# Nanobody design against the ARAP2 PH domain

The target is a PH domain of human Arf-GAP with Rho-GAP domain, ANK repeat and PH domain-containing protein 2 (ARAP2).

Target sequence: KKVKSGWLDKLSPQGKRMFQKRWVKFDGLSISYYNNEKEMYSKGIIPLSAISTVRVQGDNKFEVVTTQRTFVFRVEKEEERNDWISILLNALK

Starting nanobody, numbered sequentially along the chain: QLQLVESGGGLVQAGGSMRLSCAASRNIDDYLLGWHRQAPGKQRELVAKILGTRPEYADSVKGRFTISRDNTKNTVYLQMNSLKVEDTAVYYCAALRVFSEERYWGQGTQVTVSS

In silico complex, binder last:
Amino acid sequence: KKVKSGWLDKLSPQGKRMFQKRWVKFDGLSISYYNNEKEMYSKGIIPLSAISTVRVQGDNKFEVVTTQRTFVFRVEKEEERNDWISILLNALK
Amino acid sequence: QLQLVESGGGLVQAGGSMRLSCAASRNIDDYLLGWHRQAPGKQRELVAKILGTRPEYADSVKGRFTISRDNTKNTVYLQMNSLKVEDTAVYYCAALRVFSEERYWGQGTQVTVSS
Repeated sequence: KKVKSGWLDKLSPQGKRMFQKRWVKFDGLSISYYNNEKEMYSKGIIPLSAISTVRVQGDNKFEVVTTQRTFVFRVEKEEERNDWISILLNALK
Repeated sequence: QLQLVESGGGLVQAGGSMRLSCAASRNIDDYLLGWHRQAPGKQRELVAKILGTRPEYADSVKGRFTISRDNTKNTVYLQMNSLKVEDTAVYYCAALRVFSEERYWGQGTQVTVSS
């Protein structure tokens, strides 16, 4: 499995530090996130080439560590979190 | 703020070619760049985007359109070949800054394909 999409909670940047629901797509080369799955353009993008590592975090969260910031995502089930981590770590190899 | 200005639009016969340009007011190295279009009465749709050197295209334009960028000129291009009447639209340049949610749009350039 080389790609994945799904609804994740993403921690907002500095300030409020609130989780916001995002449609997240990994296409093998970048992570894109959208306000909904029907939007034509992404709200943000994280190139795989800029990802240093992906780390497990408690409460069904994981971190995507990049050269400029760390993104925190949360899912509802531990199995789904682990699947996201596995796919991303395999792509980083 | 990043400003984007499209140029190169106009009237062209079906089967013809046209190149659109989008000039950025500053360096574009850290941006996902794209072209979108909006035909009368329709929603704006993605035509092509490019991250680094990796392009991606809508199915309707694959094999006919080519997106490219020249970072030394802060410019992104859309080469449109084998144009069809259904390609008639206002074409908009877009930029999304990597690692952020900063997105910018140009004012658009009209492309009209006559039969």

Nothing here is measured: every structure and every effect on binding is a computed prediction.

1. All told, the variant with binder substitutions Lys49 to Val, Leu96 to Ser and Glu101 to Thr is predicted to bind far more weakly than the starting design, which remains the running best. In CDR3, Leu96 lies along the target from Ser42 to Ile45, while Glu101 forms salt bridges with target Lys10 and Lys43 and a hydrogen bond with target Tyr33. Lys49, in CDR2, only grazes target Tyr34. The variant cannot be placed reliably on the target, plausibly because it gives up both nonpolar contact and charge pairing.

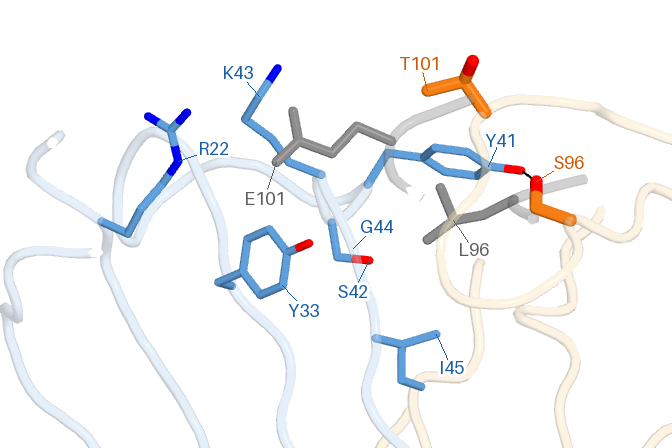
Leu96 to Ser and Glu101 to Thr near target Tyr33, Lys43 and Ile45, with old side chains gray, new ones orange and target residues blue. These views use one predicted model apiece and draw its polar contacts as dashes; the discussion ignores those that don't recur across predictions.

2. Per the model, Phe99 to Leu probably boosts affinity greatly. Both CDR3 residues form a backbone hydrogen bond with target Ile45 and touch target Ala50, Thr66 and Gln68. Leucine gives up a backbone hydrogen bond to target Arg69 but adds contact with target Ile46, Pro47 and Phe71, suggesting that its branched side chain fits this largely nonpolar pocket better than a flat ring. This variant becomes the running best.

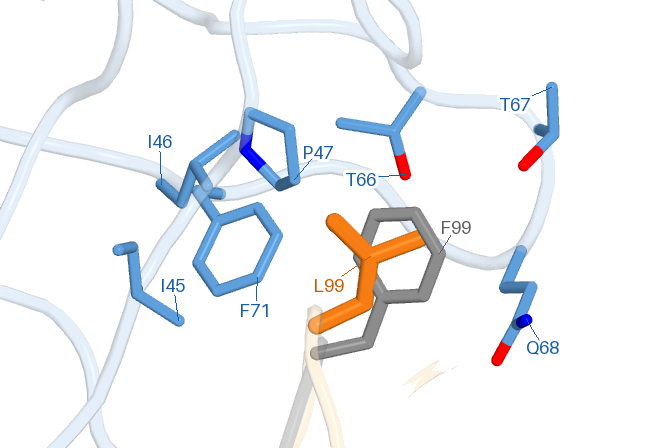
Phe99 to Leu among target Ile46, Pro47, Thr66 and Phe71.

3. After Asp29 to Arg, Gly52 to Glu and Ser100 to Thr, the binder is expected to hold the target slightly more tightly than the running best does. Glu52, in CDR2, gains a hydrogen bond to target Ser49. Binder position 29, in CDR1, makes no lasting contact either way, and position 100 only skims the surface. The new bond may explain the gain, though it is not isolated. All three substitutions carry forward.

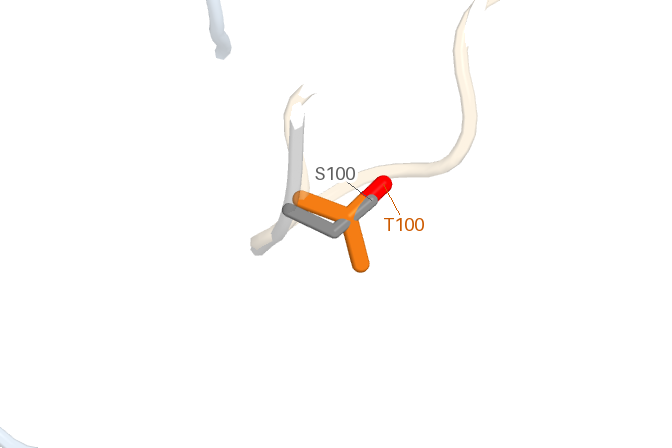
Ser100 to Thr, with no target residue close enough to be drawn.

4. The complex with the Val98 to Tyr variant is modelled as about as tight as the running best. Either CDR3 side chain rests on target Ile45 and Pro47, so the larger ring finds no new partner. The framework gains hydrogen bonds to target Tyr41, while binder Leu99 loses target Pro47. The running best is unchanged.

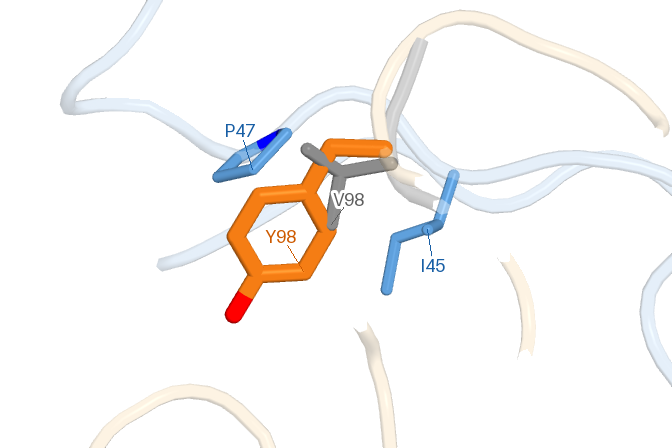
Val98 to Tyr beside target Ile45 and Pro47.

5. All told, the variant with Leu32 to Phe, Val98 to Met and Leu99 to Ser binds far more weakly in the prediction and is set aside. The binder shifts, and Met98 takes over much of the pocket around target Ile46 and Phe71. Ser99 touches only target Gln68, losing the backbone bond to target Ile45. In CDR1, Phe32 keeps target Ile45 and adds Pro47, but the new contacts apparently cannot replace those of Leu99.

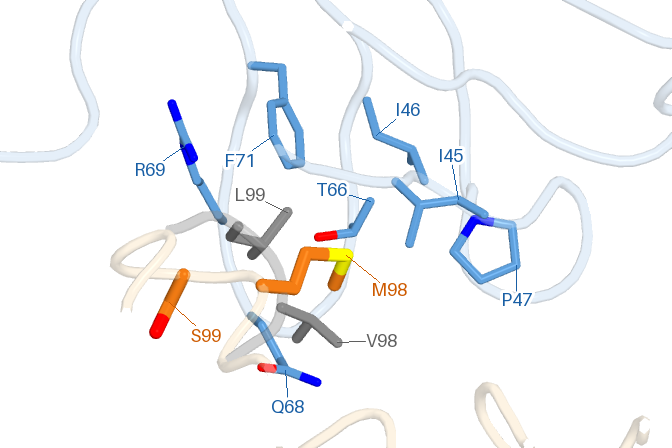
Leu99 to Ser and Val98 to Met near target Ile46, Gln68 and Phe71, with the old binder laid onto the new pose.

6. Per the model, combining Asp30 to Asn, Arg54 to Tyr and Val98 to Tyr probably raises affinity slightly. Binder position 30 still has no stable partner, position 54 in CDR2 stays against target Leu29, and position 98 stays on target Ile45 and Pro47. Binder Leu51 gains target Leu29 as Leu99 loses target Pro47. These small changes do not clearly explain the gain. All three substitutions join the running best.

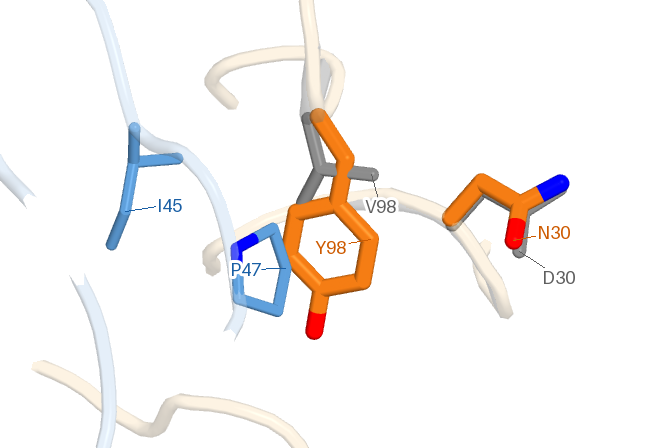
Val98 to Tyr and Asp30 to Asn, with target Ile45 and Pro47.

7. After Glu101 to Val, the binder is predicted to hold the target more loosely than the running best does. Valine still touches target Lys43 but cannot form the salt bridges to target Lys10 and Lys43 or the hydrogen bond to target Tyr33. A nonpolar side chain seems poorly suited to this positively charged patch, and Glu101 stays.

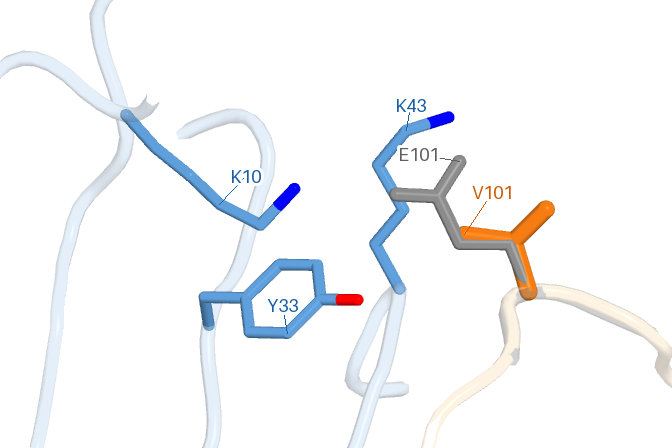
Glu101 to Val beside target Lys10, Tyr33 and Lys43.

8. With Glu52 to Gly, Glu56 to Thr and Leu99 to Phe, the computed complex is less tight than the running best. Gly52 loses the hydrogen bond to target Ser49, and Phe99 trades contact with target Ile46 for a backbone bond to target Arg69, reversing a favorable substitution. Thr56 removes a negative charge close to target Asp27, but any relief from repulsion appears outweighed. None is kept.

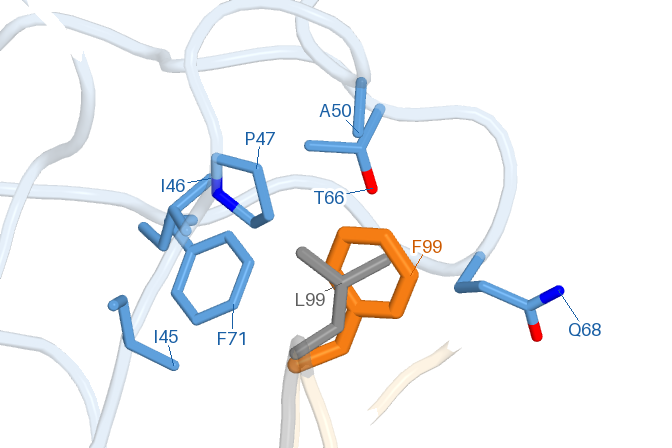
Leu99 to Phe among target Ile46, Ala50, Thr66 and Phe71.

9. All told, the variant with Glu52 to Gly, Tyr98 to Val and Thr100 to Gly is expected to bind more weakly and is dropped. The bond to target Ser49 disappears, Val98 reaches target Pro47 but not Ile45, and binder Leu51 leaves target Leu29. Gly100 skims the same surface as threonine, though it may make CDR3 more flexible. The individual contributions cannot be separated.

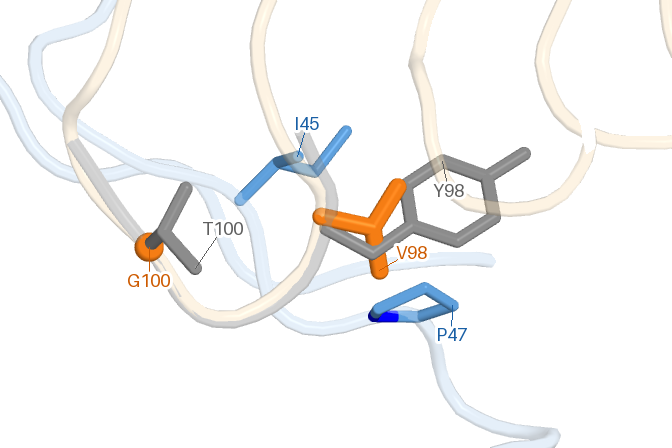
Thr100 to Gly and Tyr98 to Val, with target Ile45 and Pro47.

10. Per the model, Thr100 to Val, Glu101 to Leu and Arg103 to Met together probably lower affinity sharply. No dependable binding arrangement emerges. The substitutions remove the carboxylate that pairs with target Lys10 and Lys43, along with the CDR3 arginine that hydrogen bonds to the backbone of target Ser42. Losing these polar groups is a likely cause, and the running best stands.

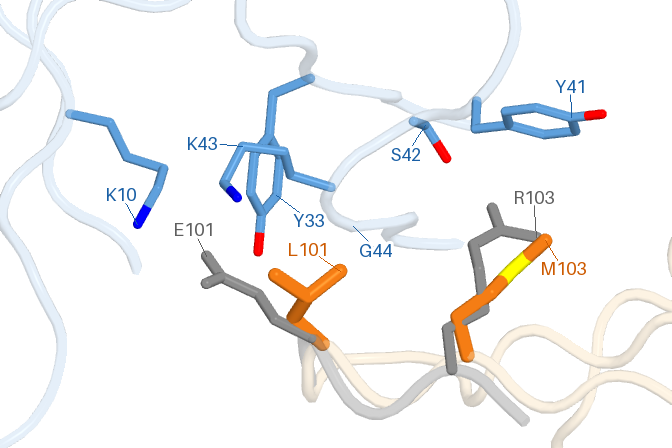
Glu101 to Leu and Arg103 to Met near target Lys10, Tyr33, Ser42 and Lys43.

11. After Glu52 to Lys, the modelled binder holds on about as tightly as the running best does. Lysine also hydrogen bonds to target Ser49, although binder Leu51 loses target Pro47. A serine hydroxyl can both donate and accept hydrogen bonds, which may explain why either charge serves. Glu52 is retained.

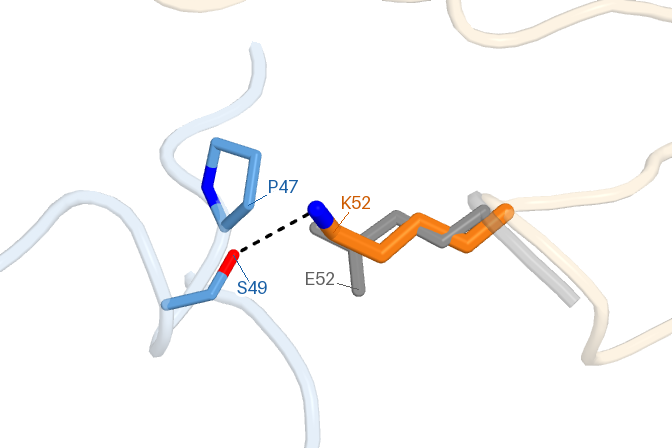
Glu52 to Lys beside target Pro47 and Ser49.

12. The complex with the Glu101 to Ser variant is predicted to be slightly less tight than the running best, so Glu101 stays. Serine loses the salt bridges and the contact with target Tyr33, but still touches target Lys43 and hydrogen bonds to its backbone. That polar contact may be why serine costs less than valine here.

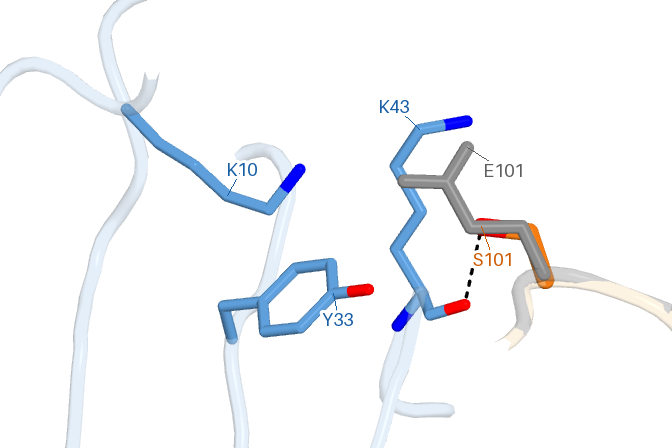
Glu101 to Ser beside target Lys10, Tyr33 and Lys43.

13. All told, the variant with Glu52 to Gly, Tyr54 to Arg and Tyr98 to Ala is computed to bind more weakly and is not kept. Arg54 gains a salt bridge with target Asp27, but Gly52 loses target Ser49. Binder Ala98 and Leu32 no longer reach target Ile45, and Leu51 leaves target Leu29 and Pro47. Thinner cover of this nonpolar surface may outweigh both the salt bridge and new contacts at target Met40 and Tyr41.

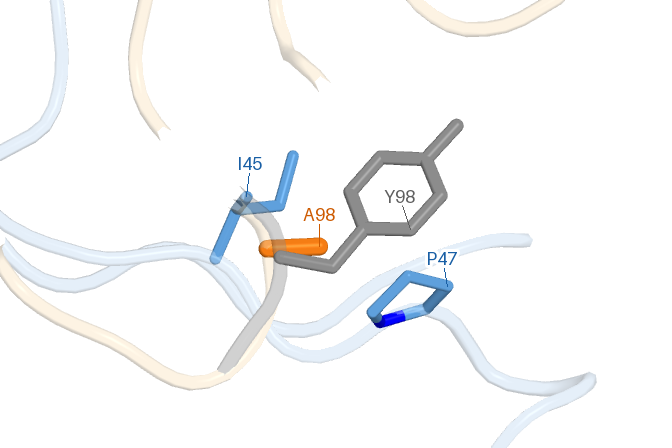
Tyr98 to Ala beside target Ile45 and Pro47.

14. Per the model, Tyr54 to Ile, Thr100 to Val and Glu101 to Trp together probably reduce affinity greatly. The binder's placement is too uncertain to show whether Ile54 keeps the contact with target Leu29. Tryptophan cannot form glutamate's salt bridges with the target lysines and may be too bulky there, although the other substitutions could contribute. The variant is discarded.

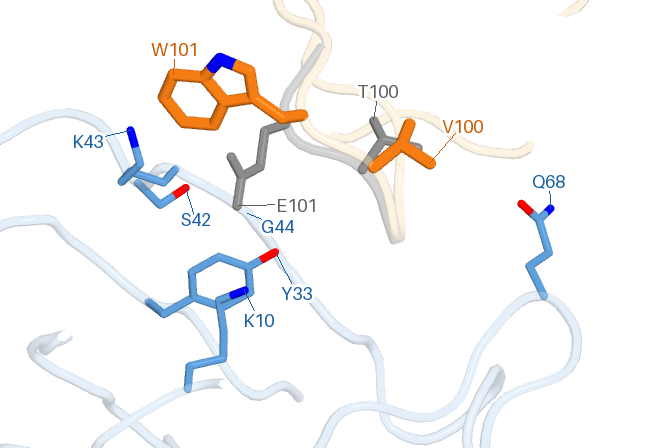
Glu101 to Trp and Thr100 to Val near target Lys10, Tyr33, Lys43 and Gln68.

15. After Leu32 to Gln, Glu52 to Tyr and Leu99 to Asn, the binder is expected to hold on far more loosely than the running best does. Tyr52 keeps the bond to target Ser49 and adds target Pro47, but Gln32 only brushes target Ile45. Asn99 retains its backbone bond and hydrogen bonds to target Gln68, yet loses target Ile46 and Ala50. Polar amides appear to be poor replacements for these leucines, and nothing carries forward.

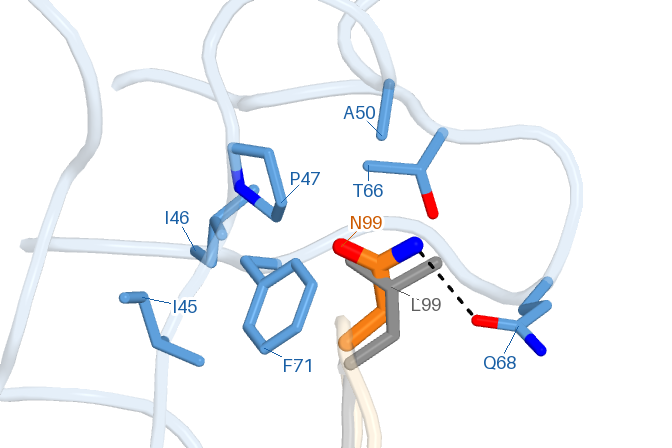
Leu99 to Asn among target Ile46, Ala50, Gln68 and Phe71.

16. With Leu32 to Asp, Leu99 to Gly and Thr100 to Ser, the modelled complex is far less tight than the running best, which stands. Gly99 preserves the backbone bond to target Ile45 but has no side chain to fill the pocket. Asp32 sets a charge against the same nonpolar isoleucine, while Ser100 remains peripheral. The backbone bond seems insufficient without hydrophobic contact around it.

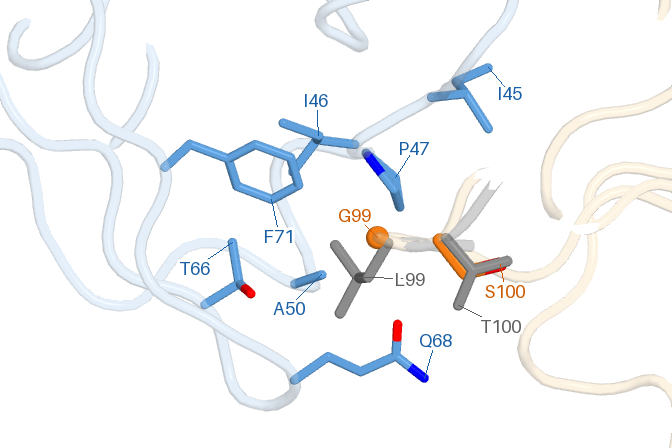
Leu99 to Gly and Thr100 to Ser near target Ile45, Ile46, Gln68 and Phe71.

17. All told, the Leu96 to Trp variant is predicted to bind far more weakly. Leucine sits against target Gly44 and Ile45, whereas tryptophan leaves Gly44, reaches target Tyr41 and hydrogen bonds to the backbone of target Ser42. Binder Leu51 and Tyr98 both lose target Ile45, and Leu51 also loses target Pro47, suggesting that the large ring props the neighboring surfaces apart. Leu96 stays.

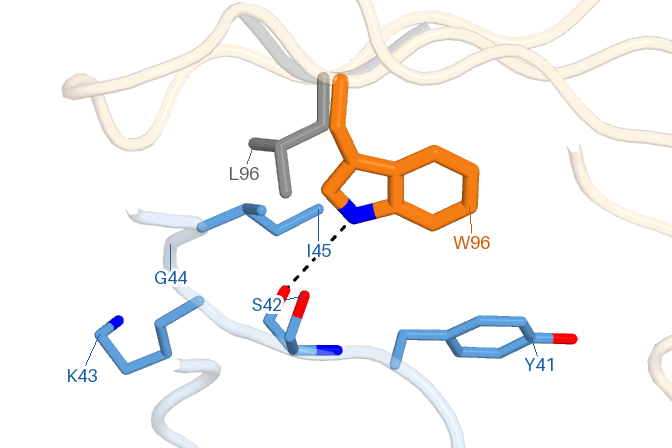
Leu96 to Trp along target Tyr41 through Ile45.

18. Per the model, Arg103 to Ser probably leaves affinity about the same. Serine loses the hydrogen bond to the backbone of target Ser42 and only grazes target Tyr41. Meanwhile, binder Lys49 gains target Met40, and binder Ala94 and Ala95 gain target Tyr41. Either the arginine's bond matters little or these contacts compensate. The running best keeps Arg103.

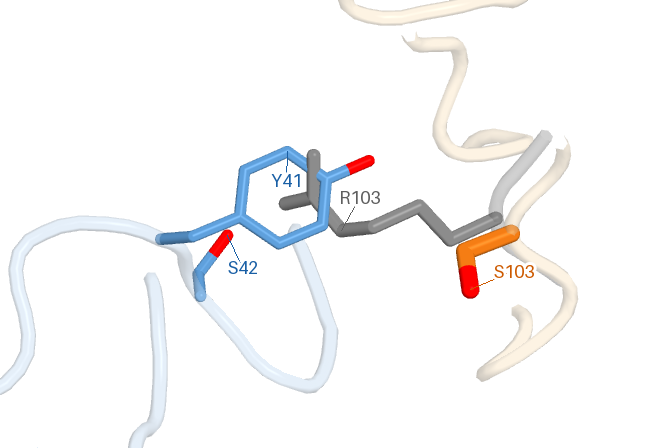
Arg103 to Ser beside target Tyr41 and Ser42.

19. After Leu99 to Val, the binder is computed to hold the target more loosely than the running best does. Valine keeps the backbone bond to target Ile45 and touches target Gln68, Arg69 and Phe71, but misses Ile46, Ala50 and Thr66. Binder Leu51 and Tyr98 also lose target Ile45. Although nonpolar, valine seems too short for the pocket, and Leu99 is retained.

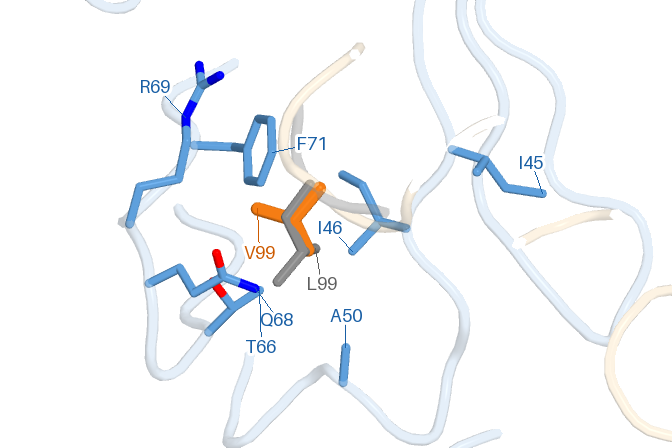
Leu99 to Val among target Ile46, Ala50, Thr66, Arg69 and Phe71.

The best design overall is variant 6, which has a confidently modelled interface and is predicted to bind far more strongly than the start. It carries Asp29 to Arg, Asp30 to Asn, Gly52 to Glu, Arg54 to Tyr, Val98 to Tyr, Phe99 to Leu and Ser100 to Thr.

Final sequence: QLQLVESGGGLVQAGGSMRLSCAASRNIRNYLLGWHRQAPGKQRELVAKILETYPEYADSVKGRFTISRDNTKNTVYLQMNSLKVEDTAVYYCAALRYLTEERYWGQGTQVTVSS

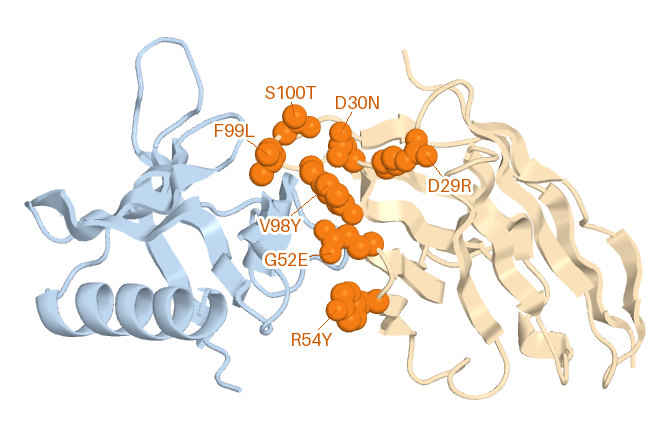
The whole final complex, with the target pale blue, the binder pale orange and side chains that differ from the start as orange spheres.

The predictions favor a binder anchored by CDR3. Leucine at position 99 pairs its backbone with target Ile45 and fills the pocket formed by target Ile46, Ala50, Thr66, Gln68 and Phe71, outperforming both phenylalanine and valine. Binder position 96 favors leucine over bulky tryptophan. At position 101, glutamate best suits target Lys10, Lys43 and Tyr33, with serine at a slight cost and valine at a clearer one.

Around this core, the favored designs cover target Leu29, Ile45 and Pro47 with binder Leu32, Leu51, Tyr54 and Tyr98, while framework His36 and Trp105 meet target Tyr41. A hydrogen-bonding side chain of either charge at binder position 52 appears useful for reaching target Ser49, though its removal is only tested in combination. Binder position 98 tolerates valine or tyrosine, and 103 tolerates serine. The predictions argue against small or polar residues at 99, added bulk at 96, nonpolar residues at 101 and, less certainly, polar residues at 32.